# Substitutions in a minibinder against an SCP domain-containing protein

The starting design was a 63-residue minibinder with three strands and a helix, set against an SCP domain-containing protein from Chloroflexota.

Target: MVFLTSCGYQQNAQLTPSQPLISDSVHIVQEQRPTPTPQLSILTHVTTPTPRASTIPSLAPPSNIPGSGSGPAPYGPPPPLTAEEIQLTQQLFALINHDRAVRGLYPFIWNTTLAGGARLHSWNMTHCGFSHTCPDGLNQCTRIANEGFAGFTDCGENIGLAGPYPTPWGGVYNVQESMMNEGSTGWHFIHLTSKTLHRIGVGIFVDSRGWIWFTEDMVS

Starting design: MKKPIYIVKDPYDDDDDIEIEIYYLDENGKKKLFAYVKVPSDIKLTPEQIESIGYSLLKELEL

The binder's first strand paired with the target's backbone at Leu161 and Gly163, and its third with Ser25 and His27. Its first loop lay near the target's His132 and Trp187, while its helix covered Trp211. All structures and binding effects here are predictions and may be mistaken.

## Round 1: Pro4→Arg + Lys32→Arg

Binder Pro4 grazed the target's Pro164, and Lys32 packed against Gln32. The pair was computed to be strongly unfavorable and was dropped. Both arginines only brushed the target, and binder Glu51 lost its salt bridge to Arg209. Added positive charge or lost proline rigidity might be responsible.

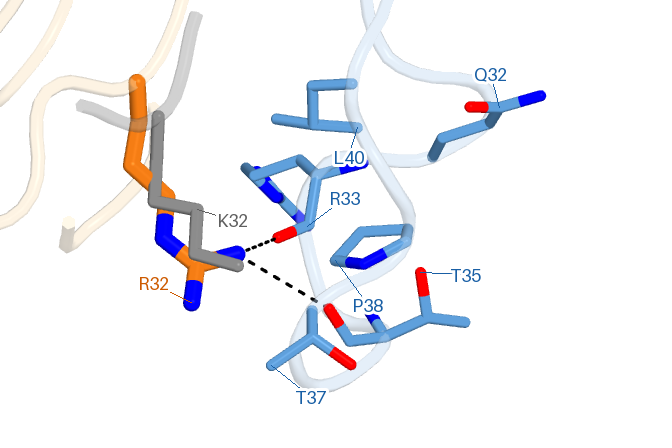
Lys32→Arg near target Gln32 and Arg33, with the old side chain gray, the new orange and target residues blue. Only one of the repeated predictions is pictured each time, with dashes for its possible hydrogen bonds; the description keeps to bonds found in a majority of the models.

## Round 2: Asp13→Ala

Binder Asp13 had no lasting target contact. Replacing it was computed to be unfavorable. Alanine skimmed the target's Thr185 and Trp187, the pose shifted, and binder Tyr12 left Trp187. The aspartate may have helped shape this loop.

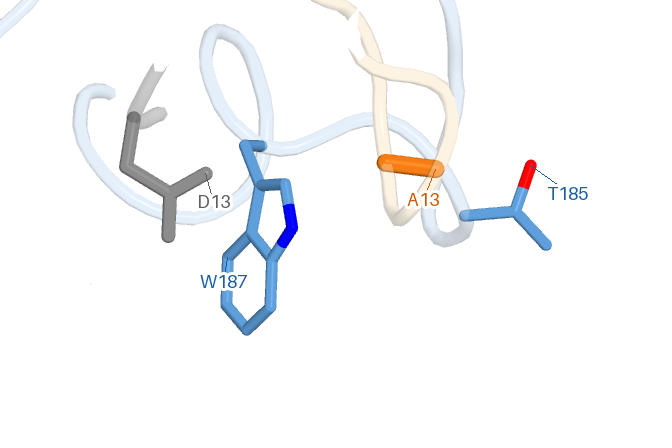
Asp13→Ala near target Thr185 and Trp187, with the old binder overlaid on the new pose.

## Round 3: Tyr36→Pro

Binder Tyr36 paired with the backbone of target His27 and packed on Val29. Proline here was computed to be unfavorable. Both contacts vanished as the binder moved, along with Lys38's bonds to target Ser25. Lacking an amide hydrogen, proline probably disrupted the strand pairing.

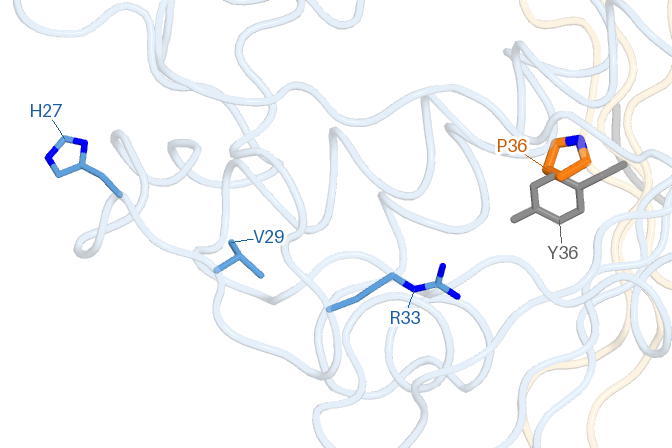
Tyr36→Pro beside target His27, Val29 and Arg33.

## Round 4: Tyr6→Phe + Asp42→Glu

Binder Tyr6 bonded to the backbone of target Gly163 and packed against it and Trp211; Asp42 had no stable contact. Together the substitutions were computed to be favorable, and both were carried forward. Phe6 kept the backbone bond and Trp211 packing, while Glu42 stayed unengaged. Shedding a hydroxyl may suit this nonpolar patch, but the contacts neither explain the gain nor assign it to one substitution.

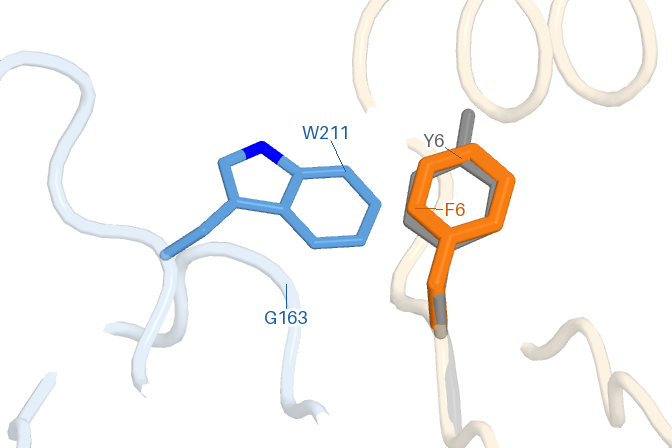
Tyr6→Phe beside target Gly163 and Trp211.

## Round 5: Tyr12→Ser

Binder Tyr12 rested on the target's Trp187. Serine was computed to be favorable and joined the best design so far. In a shifted pose, Ser12 packed against target Glu182 and made a backbone-to-backbone hydrogen bond with Trp187, to which binder Asp14 also bonded. The smaller side chain probably let the loop settle closer.

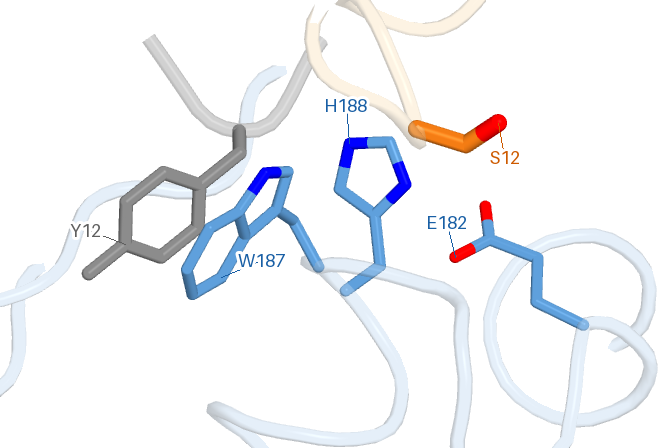
Tyr12→Ser near target Glu182, Trp187 and His188, with the old binder overlaid on the new pose.

## Round 6: Glu48→Trp

Glu48, on the binder's helix, formed a salt bridge with target Arg209. The substitution was computed to be neutral and was not kept. The pose moved and tryptophan packed against Arg209, perhaps compensating for the lost charge pair.

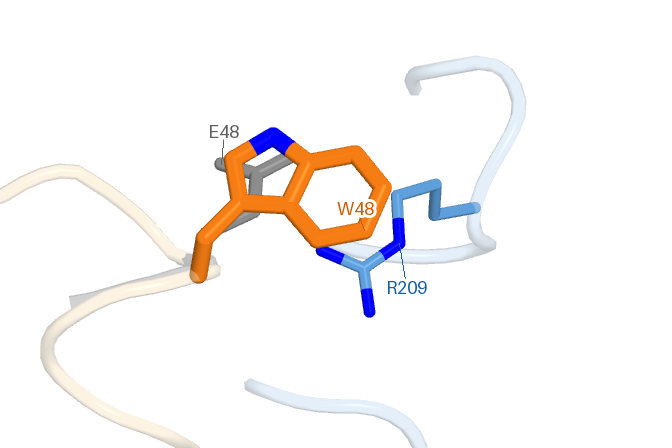
Glu48→Trp beside target Arg209, with the old binder overlaid on the new pose.

## Round 7: Lys9→Glu

Binder Lys9 formed a salt bridge with target Glu182, hydrogen-bonded to Ser178, and packed on Met179 and His188. Reversing its charge was computed to be strongly unfavorable. Glu9 still bonded to Ser178 but lost Met179 and His188 and sat close to Glu182, likely turning attraction into repulsion.

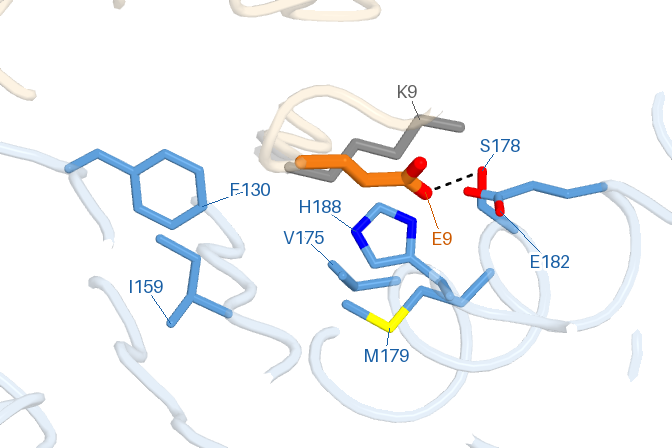
Lys9→Glu among target Ser178, Met179, Glu182 and His188.

## Round 8: Ser12→Glu

Binder Ser12 lay against target Glu182 and paired with Trp187's backbone. Glutamate was computed to be highly unfavorable, so serine stayed. Glu12 retained a bond to Trp187 but brought negative charge near Glu182, and binder Asp14 lost its own Trp187 bond. Given tyrosine's showing too, this position appeared to prefer something small and uncharged.

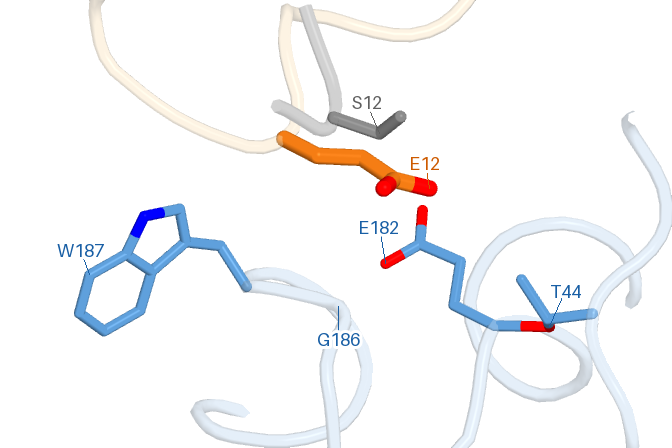
Ser12→Glu near target Glu182 and Trp187, with the old binder overlaid on the new pose.

## Round 9: Leu25→Asp + Lys31→Ala

Binder Leu25 lightly touched target Pro166, while Lys31 hydrogen-bonded to Asn174 and, through its backbone, Gln32. This combination was computed to be unfavorable. The binder shifted, Asp25 made no lasting contact, and Ala31 lost both bonds. Either those losses or a charge replacing leucine could account for it.

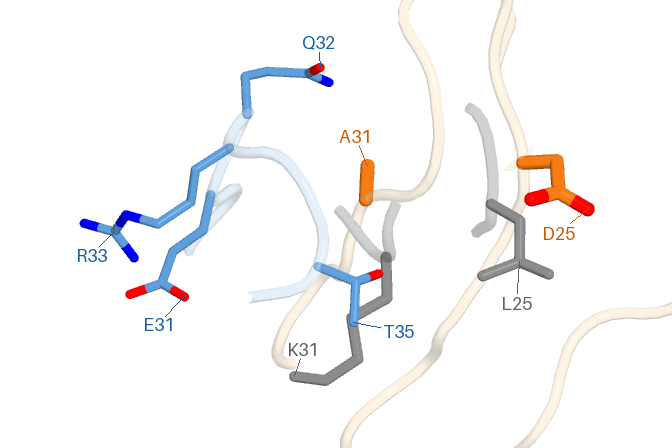
Lys31→Ala + Leu25→Asp, with target Glu31, Gln32 and Arg33 drawn and the old binder overlaid on the new pose.

## Round 10: Pro11→Ala + Lys44→Pro

Binder Pro11 brushed the target's Trp187 and His188, and Lys44 packed on Gly129 and Ser131. The net effect was computed to be negligible, and neither was retained. Ala11 packed more closely and made backbone bonds to target His132 and His188, but Pro44 kept only Gly129, and binder Asp10 lost several contacts. Gains and losses may have cancelled.

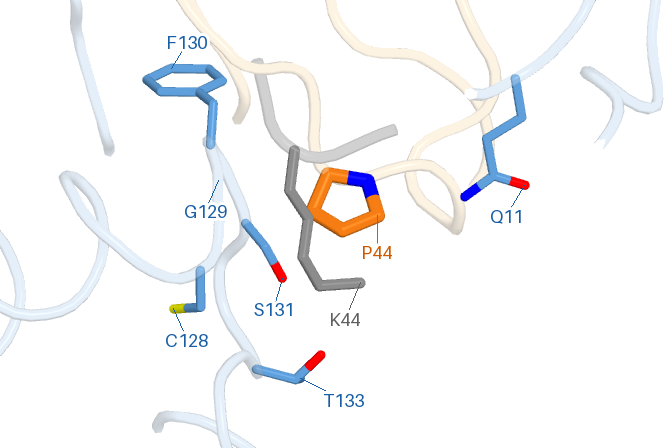
Lys44→Pro beside target Gly129, Phe130 and Ser131.

## Round 11: Ile5→Leu

Binder Ile5 packed against target Tyr165. Leucine was computed to make little difference, and isoleucine stayed. Leu5 held Tyr165 and also reached Pro166, though a few contacts slipped elsewhere. Either hydrophobic shape seemed to suit these rings.

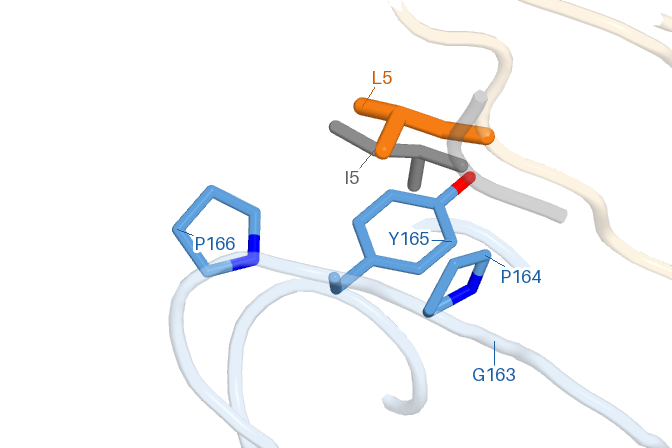
Ile5→Leu beside target Tyr165 and Pro166.

## Round 12: Ile5→Arg + Pro11→Phe

Binder Ile5 lay on target Tyr165, with Pro11 at the edge of Trp187 and His188. Changing both was computed to be unfavorable. Arg5 packed on Tyr165 and Pro166 and bonded to Pro164's backbone, whereas Phe11 only grazed Trp187. The pose moved and binder Lys9 lost target Met179. Bulk in the loop is a possible cause, though arginine cannot be excluded.

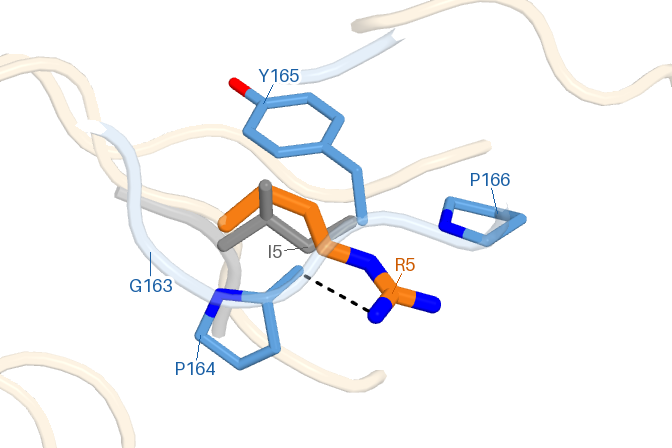
Ile5→Arg beside target Pro164, Tyr165 and Pro166.

## Round 13: Lys3→Gly + Ile7→Leu

Binder Lys3 skimmed target Pro164, and Ile7 nestled against Tyr165, Asn174 and Val175. The two substitutions were computed to be unfavorable. In the altered pose, Gly3 was disengaged and Leu7 missed Tyr165. Isoleucine's branching may fit this strand better, or glycine may have loosened its start.

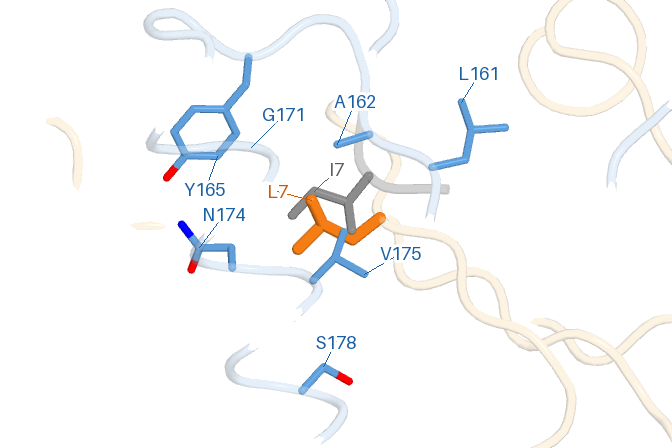
Ile7→Leu among target Tyr165, Asn174 and Val175.

## Round 14: Lys32→Ala + Leu45→Ala

Binder Lys32 packed on target Gln32, and Leu45 paired with Phe130's backbone. Shortening both was computed to be unfavorable. Ala45 kept its bond, but Ala32 lost contact, and the binder shifted, breaking its third strand's pairing with target His27 and Val29. The longer side chains may have supported that strand or the binder's fold.

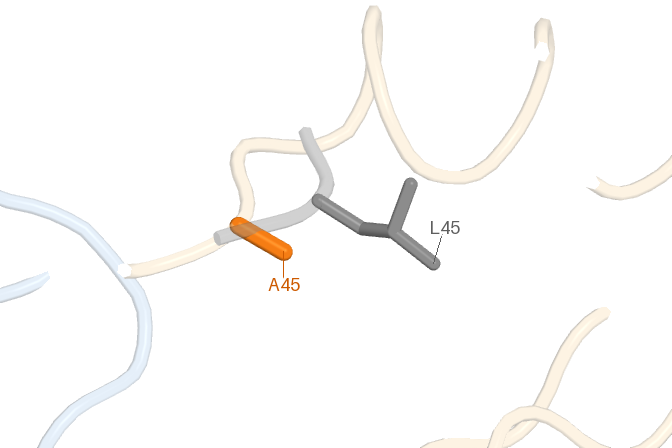
Leu45→Ala, with no target residue near enough to be drawn.

## Round 15: Leu25→Tyr + Leu61→Tyr

Binder Leu25 just reached target Pro166, while Leu61 packed on Ile28. The tyrosines were computed to be roughly neutral and were not adopted. Each reproduced its leucine's contact, suggesting room for larger rings at both sites.

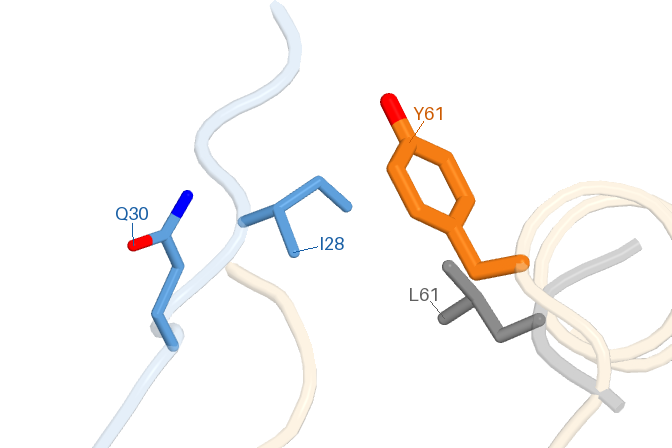
Leu61→Tyr beside target Ile28 and Gln30.

## What the target wants from a binder

The best design overall came from round 5 and carried Tyr6→Phe + Tyr12→Ser + Asp42→Glu. It was computed to be far more favorable than the start, with a confidently predicted interface.

Final design: MKKPIFIVKDPSDDDDDIEIEIYYLDENGKKKLFAYVKVPSEIKLTPEQIESIGYSLLKELEL

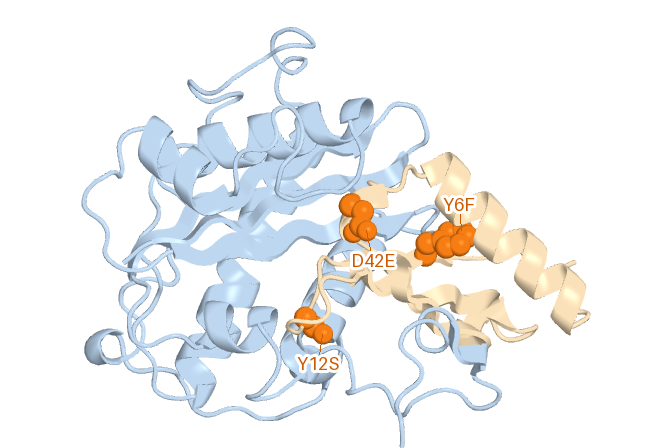
The final complex, with the target pale blue, the binder pale orange and the substituted side chains as orange spheres.

The predictions favor two paired strands: binder positions 6 and 8 along target Gly163 and Leu161, and positions 34, 36 and 38 along Val29, His27 and Ser25. Hydrophobic binder residues fill the surrounding surface, with isoleucine or leucine at 5 and Ile7 on Tyr165, Val8 on Phe130, and Phe6, Pro47 and Ile50 on Trp211.

Near target Glu182, they favor a positive lysine at binder position 9 and a small, neutral serine at 12, within a loop that keeps Asp13 and whose Asp10 bonds to the target's His132 and His188. Facing target Arg209, position 48 accepts glutamate or tryptophan.

They weigh most clearly against negative charge at binder positions 9 and 12, and against proline at 36. Arginines at 4 and 32 were also strongly disfavored, although only tested together.